Replacements in a minibinder against a tautomerase family protein

The target is a tautomerase family protein from Actinomycetes.

Target sequence: MTRSVSWLWLHRPTGVYVGGAPADAPRYKVVPSVPEGRLDEQKRASVIAEVTEAILDAENGAWPRDASRIWVFPTEIPEGHWGGWGKIRPLATILARLTGDDTKRARALARERLAATRAEHARLP

Starting minibinder: MIIRLYPSRIRVPKEDGEGNEDDDSNYVEKDPISDENLEELIRRLIDAERIVFGAELDEAERRQ

Folding the sequences together gives this model.
């Protein structure tokens, strides 16, 4: 399998405080960032669940399995706001690279996904 | 997908501390996840991209 284009940045906080005191058990924050149009409610729930389980598995029983110690913030980068190689990278460009599709198919898919995401957000209270 | 992972460290008493020390020198910061398990965690988090892009990745494999 070819390596994906995903990057992971490992951050080591110098301290984490809960209610004004140093945390008494490990705490985790995870922020997945993806282009606008790539998430929906079901995908967000799946990412949150899988990330949470992966962390708890990685503790390997050193701490009780307690998901309250893990926050996950799946985040969309607005269309036009993703930069790479010194240029704006539209969703269509990203999709064309991933699928090997021609430009027309990639643009149509991007338009569909952006519209769906915006419609989902418009339906929220 | 860009993933930022922030695992906290936890302060634990030094194993050979005598208990008569009240300051920070009697504590060490310890990672909650071993190096081996961290490598696997990183792999699993990156693999979560399949949730976001799985259909497109499957299609690329069919086109080769």
């Amino acid at each position: 399998m070819t390596r994906s284009v995903s990057w992971l940045w490992l951050h080591r906080p110098t301290g984490v405080y809960v209610g004004g005191a140093p945390a008494d058990a490990p705490r985790y924050k995870v922020v997945p960032s993806v282009p606008e149009g790539r998430l929906d409610e079901q995908k967000r729930a799946s990412v949150i669940a899988e990330v949470t389980e992966a962390i708890l598995d990685a503790e390997n029983g050193a701490w009780p399995r307690d998901a309250s110690r893990i926050w996950v913030f799946p985040t969309e980068i607005p269309e036009g706001h993703w930069g790479g190689w010194g240029k704006i990278r539209p969703l269509a460009t990203i999709l064309a690279r991933l699928t090997g599709d021609d430009t027309k198919r990639a643009r149509a898919l991007a338009r569909e996904r952006l519209a769906a995401t915006r419609a989902e957000h418009a339906r929220l209270p | 997908m860009i993933i930022r992972l922030y695992p906290s460290r936890i302060r634990v008493p030094k194993e050979d501390g005598e208990g008569n020390e009240d300051d920070d020198s009697n504590y060490v910061e310890k990672d909650p996840i071993s190096d081996e398990n961290l490598e696997e965690l990183i792999r699993r988090l990156i693999d979560a991209e399949r949730i976001v892009f799985g259909a497109e990745l499957d299609e690329a494999e069919r086109r080769q």

All structures and binding outcomes described here are computed rather than measured.

1. I2K/R44E/E49P ranks lower than the starting sequence, which remains the working design. Lys2 keeps the first strand's contacts with target Trp7 and Trp82. In the binder's helix, however, Glu44 loses arginine's salt bridge to target Asp57, and Pro49 gives up hydrogen bonds to target Ser4 and Ser6. Proline also tends to disrupt helices, so several causes are plausible.

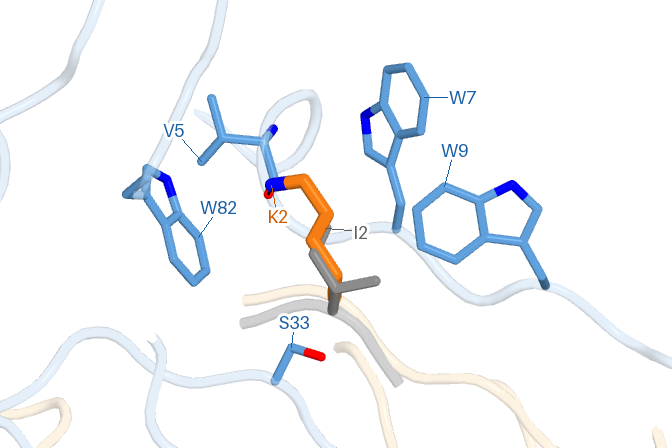
I2K near target Trp7, Trp9 and Trp82, with the old side chain gray, the new one orange and target residues blue. Only one of the repeated predictions is pictured each time, with dashes for its possible hydrogen bonds; the text follows the consensus of the predictions, so the two can differ.

2. F53W leaves predicted binding about the same and is not kept. Like phenylalanine, this helix tryptophan rests against target Pro35, Arg38 and Leu98, and it also reaches Ile94 and Leu95. The patch seems to accept a larger ring without rewarding it.

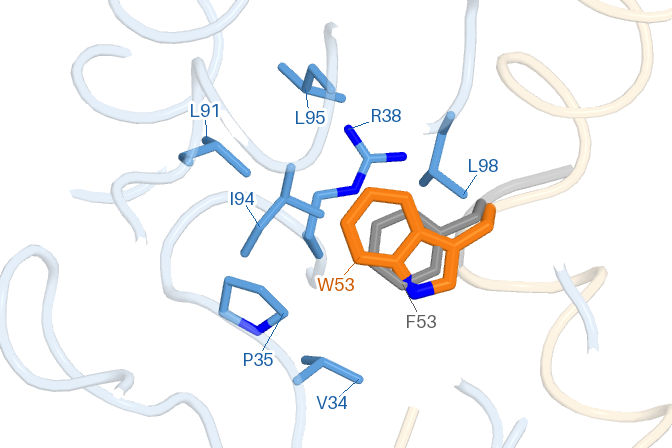
F53W among target Pro35, Arg38, Ile94, Leu95 and Leu98.

3. I2E/N37M/L38R comes out behind in the prediction and is dropped. Glu2 hydrogen-bonds to target Trp9 and Ser33 but leaves Trp82. Met37 cannot repeat asparagine's hydrogen bond to the backbone of target Ala58, and binder Arg38 brings positive charge near target Arg12. Any of these could contribute.

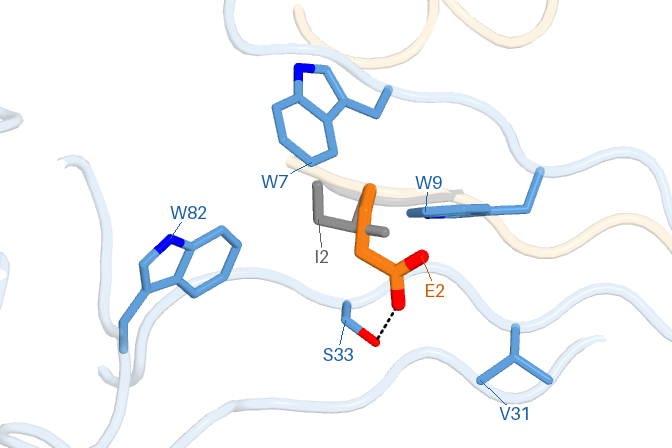
I2E beside target Trp7, Trp9, Ser33 and Trp82.

4. With R4N/R63H, the ranking holds steady and the working design stays. Asn4 retains backbone pairing with target Val31 and hydrogen-bonds to His11. His63 loses arginine's salt bridge to target Asp101 but also eases a like-charge encounter with Arg105, so gains and losses may cancel.

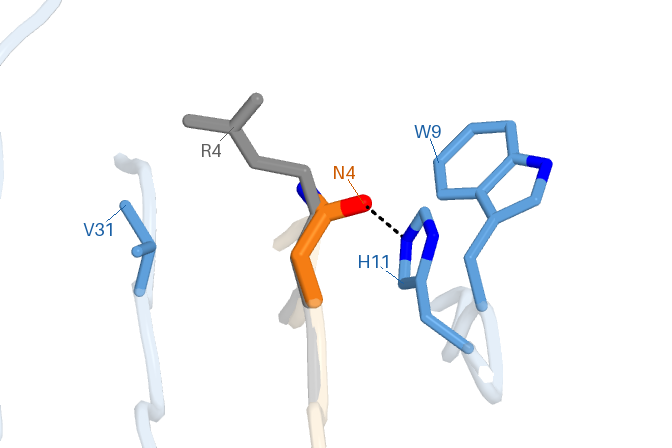
R4N with target Trp9, His11 and Val31.

5. L41R/E49R ranks far lower and is discarded. The prediction cannot place this variant reliably, so its contacts are unknown. Leu41 had covered target Ala54, Ile55 and Ala58, a nonpolar surface likely to suit arginine poorly, while Glu49 had bonded to target serines. This variant cannot separate the two effects.

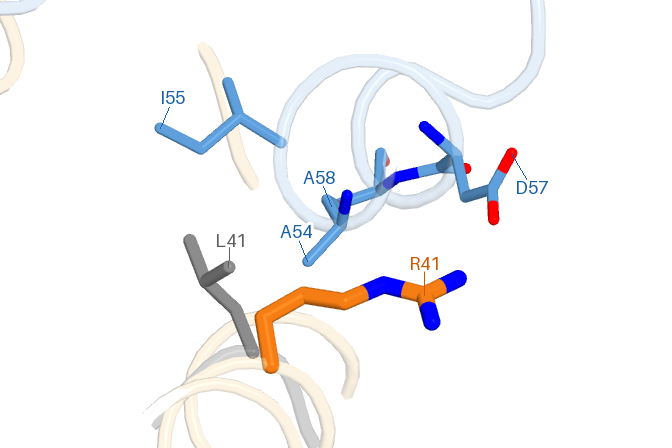
L41R and target Ala54, Ile55, Asp57 and Ala58.

6. M1K/R4M/S8W is predicted to destabilize the complex and is not adopted. The binder's first strand slips: Lys1 pairs with target Ser33 instead of Trp7, and Met4 with Trp9 and His11 instead of Val31. Bulky Trp8 loses serine's hydrogen bonds to target Arg27. The altered alignment may be the cost, though its cause is not isolated.

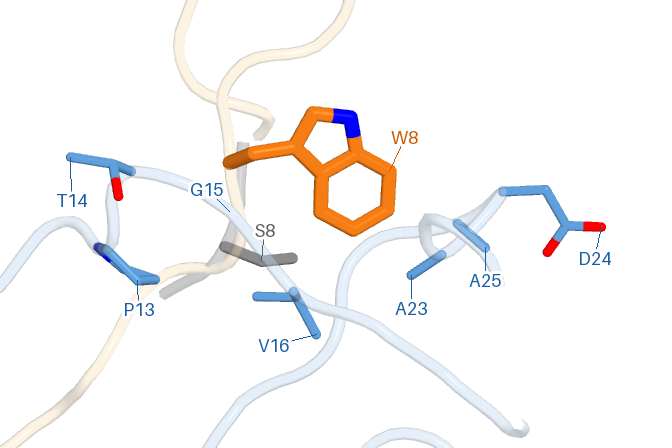
S8W near target Gly15, Val16, Ala23 and Ala25.

7. P32I/R50K/L57K makes little difference to the ranking and is left behind. In its loop, Ile32 stays against target Pro26 while trading Tyr28 for Glu59 and Trp63. Both lysines only graze the target, at positions that had little contact before.

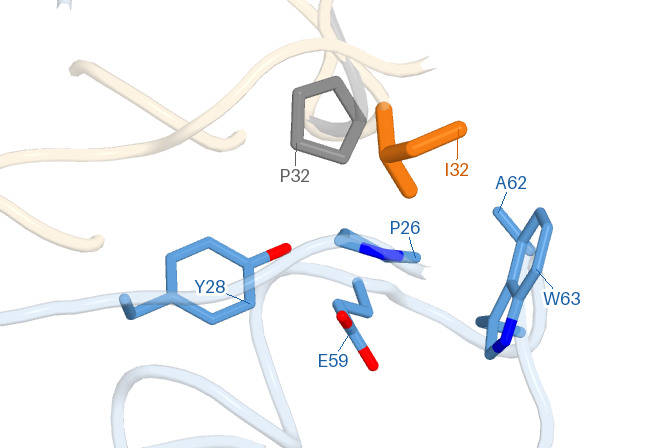
P32I among target Pro26, Tyr28, Glu59 and Trp63.

8. S8P ranks level with the working design, which is retained. Just past the binder's first strand, proline gives up serine's hydrogen bonds to target Arg27 and instead nestles against Pro26, Arg27 and Tyr28. Ring contact may compensate for the lost bonds.

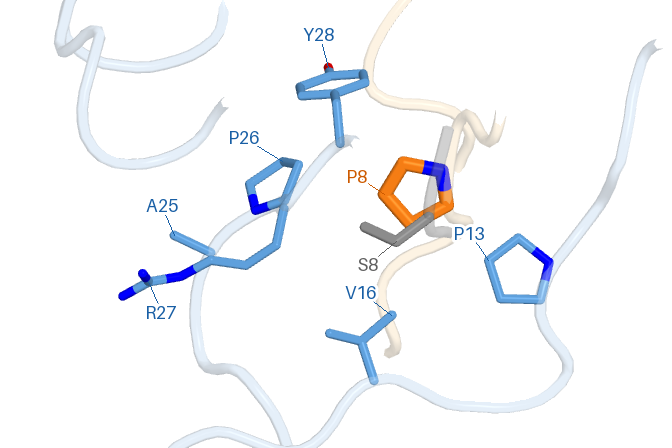
S8P beside target Pro26, Arg27 and Tyr28.

9. P7I comes out ahead in the prediction and becomes the working design. Isoleucine keeps proline's contacts with target Leu10 and Tyr28 and adds backbone pairing with His11. Proline has no backbone NH to donate, whereas isoleucine has one and favors strands, so the gain probably comes from extending the sheet shared by the two proteins.

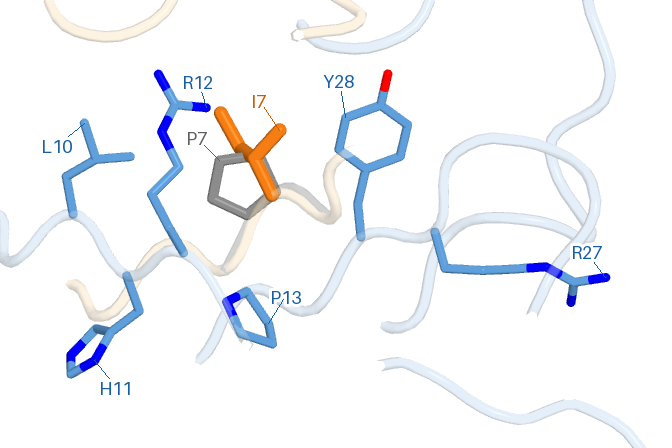
P7I with target Leu10, His11 and Tyr28.

10. For I10Q, predicted binding is essentially unchanged, and it is not carried forward. On the binder's second strand, glutamine exchanges isoleucine's contacts with target Ala25 and Trp63 for one with Pro26. This site apparently tolerates a polar side chain.

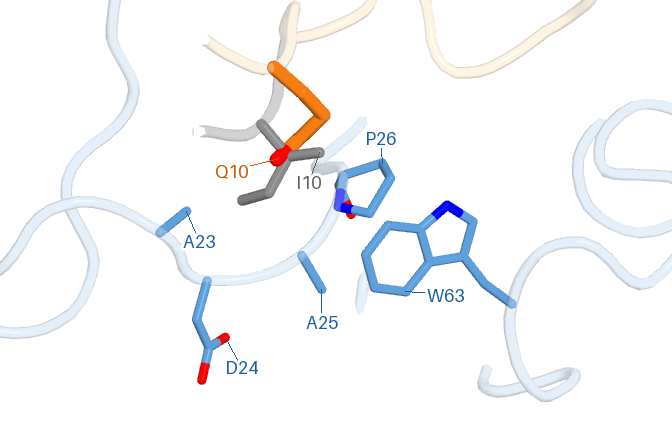
I10Q near target Ala25, Pro26 and Trp63.

11. D47N neither raises nor lowers the ranking appreciably, so the helix keeps Asp47. Neutral asparagine loses the salt bridge to target Arg3, and the bridge from binder Glu49 disappears too. These charge pairs seem to contribute little.

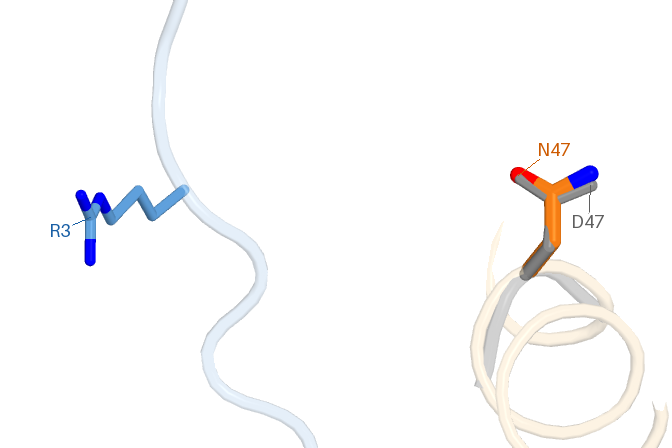
D47N and target Arg3.

12. S8P/A48V is predicted to stabilize the complex, and both replacements enter the working design. Pro8 again trades hydrogen bonds for ring contacts, here with target Pro13, Val16, Arg27 and Tyr28. Val48 reaches target Val47, where alanine made no lasting contact. That nonpolar contact is a tempting explanation, since S8P alone was neutral, but the earlier variant lacked Ile7.

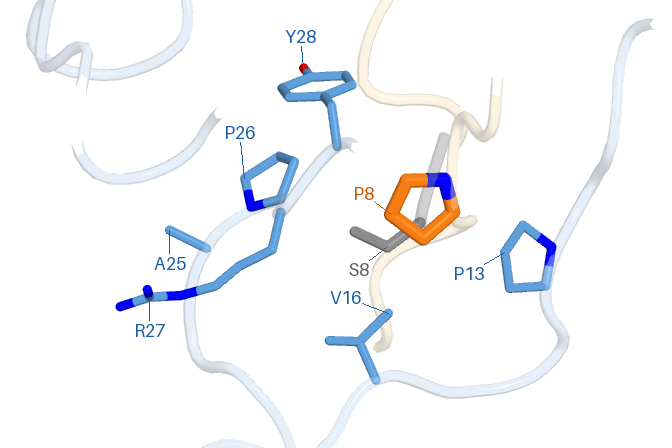
S8P among target Pro13, Val16, Arg27 and Tyr28.

13. I7V/L45V/A60S comes out about even and is not taken up. Val7 preserves the pairing with target His11, consistent with the backbone mattering there. In the helix, the shorter Val45 keeps target Leu8 but loses Val51, while Ser60 settles against target Thr99.

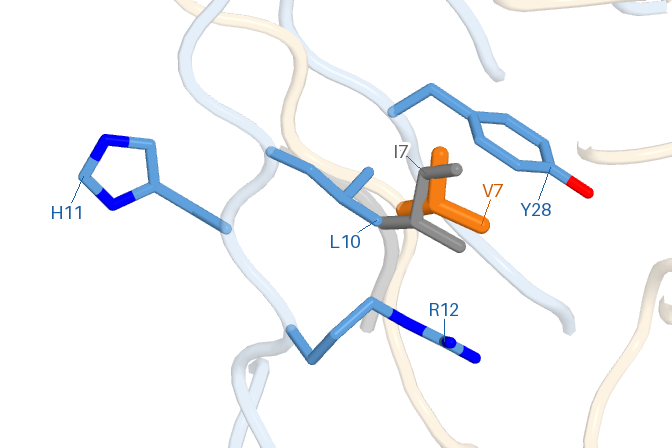
I7V with target Leu10, His11, Arg12 and Tyr28.

14. Predicted binding is weaker with R44K/L45Q/E56D, so the working design stands. Lys44 loses arginine's salt bridges to target Glu50 and Asp57. Polar Gln45 leaves target Leu8 and Val51 to hydrogen-bond with Ser6. Asp56 still pairs with target Arg38 and adds Lys43, but no longer reaches Leu95, Leu98 or Thr99. Together these appear to loosen the helix's grip.

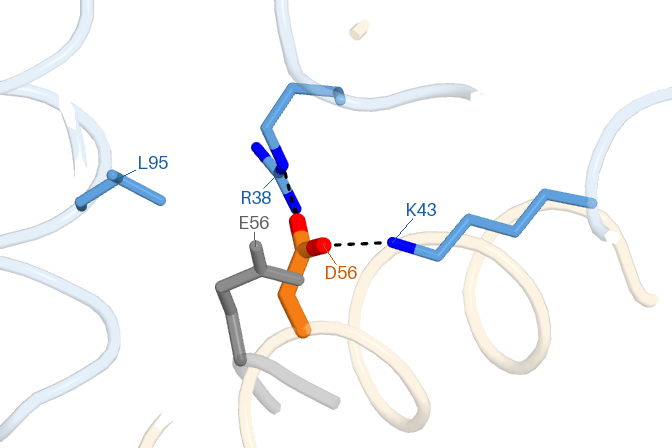
E56D near target Arg38, Lys43 and Leu95, with the old binder laid onto the new pose.

15. M1L/I42V/E49D falls far behind in the prediction and is set aside. Leu1 loses methionine's contact with target Val34 and its backbone pairing with Val5. Val42 still touches target Leu8. Asp49 keeps a hydrogen bond to target Ser6 and gains a salt bridge to Arg3, but loses Ser4. These modest shifts do not readily explain so large a drop.

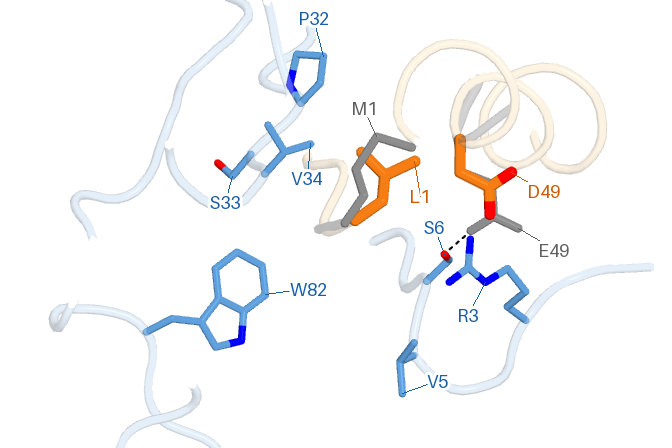
M1L/E49D with target Arg3, Val5, Ser6 and Val34.

16. I10Q/E29L/E49R ranks higher and becomes the working design. Gln10 now hydrogen-bonds to the backbone of target Ala23 while touching Ala25, Pro26 and Trp63. On the third strand, Leu29 lies against target Thr14, which glutamate only brushed. Arg49 abandons the serine bonds and sits by target Arg3 despite their like charges. No replacement earns sole credit, but tolerance of Arg49 here points to L41R as the likelier problem in variant 5.

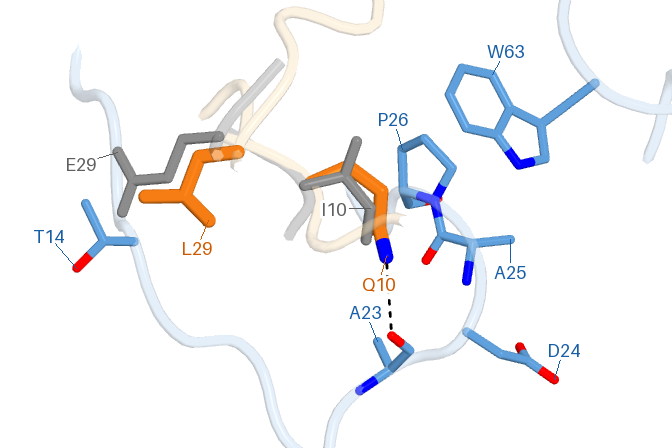
I10Q/E29L near target Thr14, Ala23, Ala25, Pro26 and Trp63.

17. With R4H/P8E, predicted binding is weaker, and neither replacement is kept. His4 retains its pairing with target Val31 and hydrogen-bonds to His11. Glu8 bonds to the backbone of target Val16 and Arg27 but gives up proline's contacts with Pro26 and Tyr28, while binder Ile7 loses target Arg12. The new hydrogen bonds may not repay the disturbed fit.

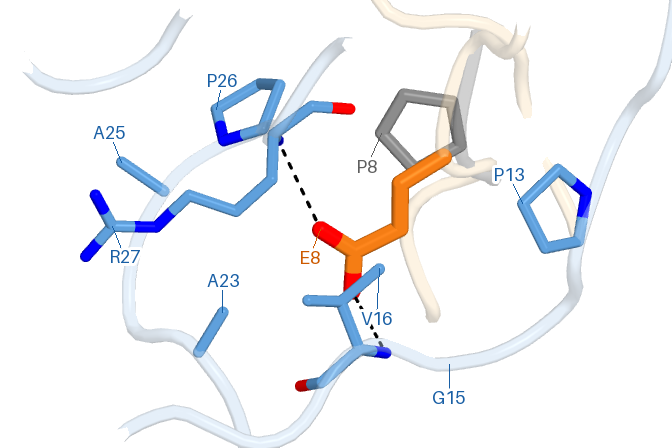
P8E beside target Gly15, Val16, Pro26 and Arg27.

18. L57G leaves the ranking much as it was and is not adopted. Removing this helix side chain nearly erases its contact with target Leu98, which suggests that the contact is peripheral.

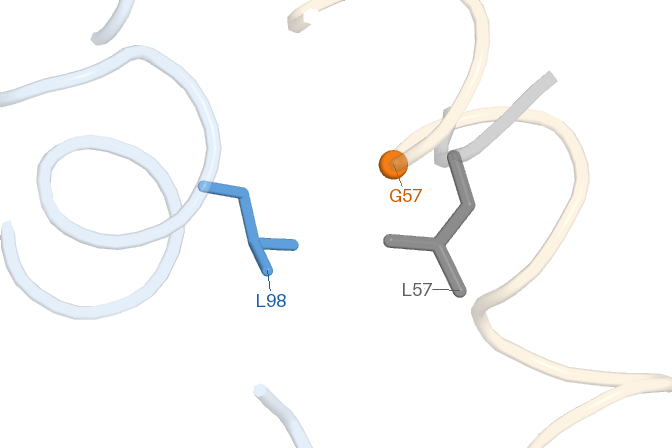
L57G and target Leu98.

19. R9L/F53W shows no clear change in predicted binding, and the working design is retained. Leu9 removes a like charge near target Arg12 while keeping the loop's backbone pairing with Pro13. Trp53 adds target Pro35 and Ile94 to phenylalanine's contacts, again without evident benefit.

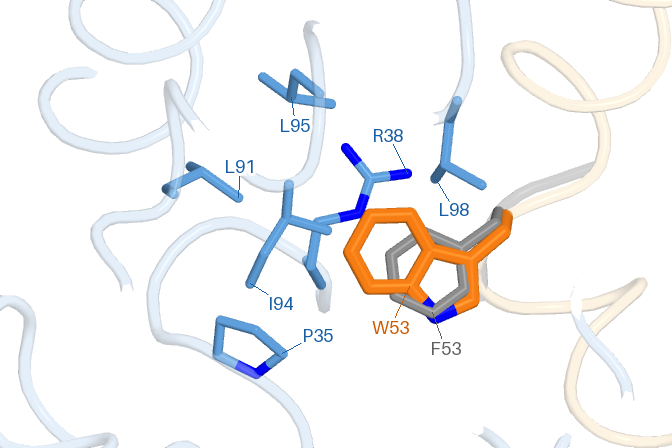
F53W among target Pro35, Arg38, Ile94 and Leu98.

The best design overall is variant 16, which carries P7I/S8P/I10Q/E29L/A48V/E49R. It ranks far higher than the start, and its interface is predicted with confidence.

Final sequence: MIIRLYIPRQRVPKEDGEGNEDDDSNYVLKDPISDENLEELIRRLIDVRRIVFGAELDEAERRQ

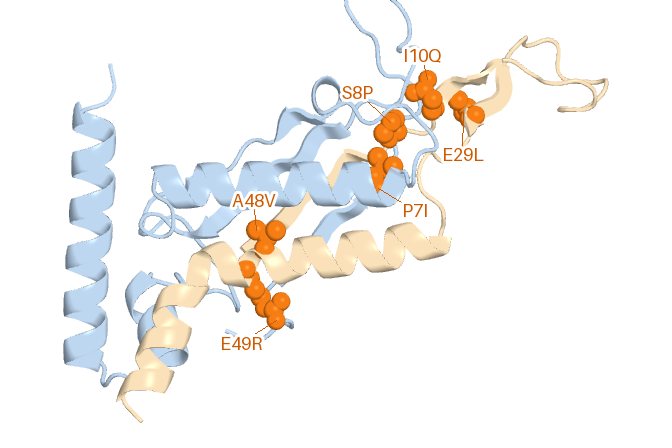
The whole final complex, with the target pale blue, the binder pale orange and side chains that differ from the start as orange spheres.

The predictions favor a binder whose first strand, positions 1 to 7, pairs with target Trp7, Trp9 and His11 on one side and Lys29, Val31 and Ser33 on the other. The clearest lesson is at binder position 7, where isoleucine or valine supplies the backbone hydrogen bond that proline cannot. The favored designs keep nonpolar Met1 and Ile2 and a compact residue at position 8; variants with tryptophan or glutamate there rank lower, though always alongside other replacements.

Along the binder's helix, the predictions favor nonpolar side chains at 41, 45 and 48, facing target Leu8, Val47, Val51 and Ile55, and an aromatic ring at 53 near target Leu98. Long charged side chains complete the fit, with binder Arg44 reaching target Glu50 and Asp57, and binder Glu56 reaching target Arg38. Binder Gln10, Leu29 and Arg49 are supported only as a group, while positions 47 and 57 appear permissive.

The combined variants argue against shifting the strand pairing, placing charged or polar groups at binder positions 41 and 45, or shortening the salt-bridging side chains at 44 and 56. Even conservative replacements deserve caution, as M1L/I42V/E49D shows, and extra contacts alone do not guarantee stronger predicted binding.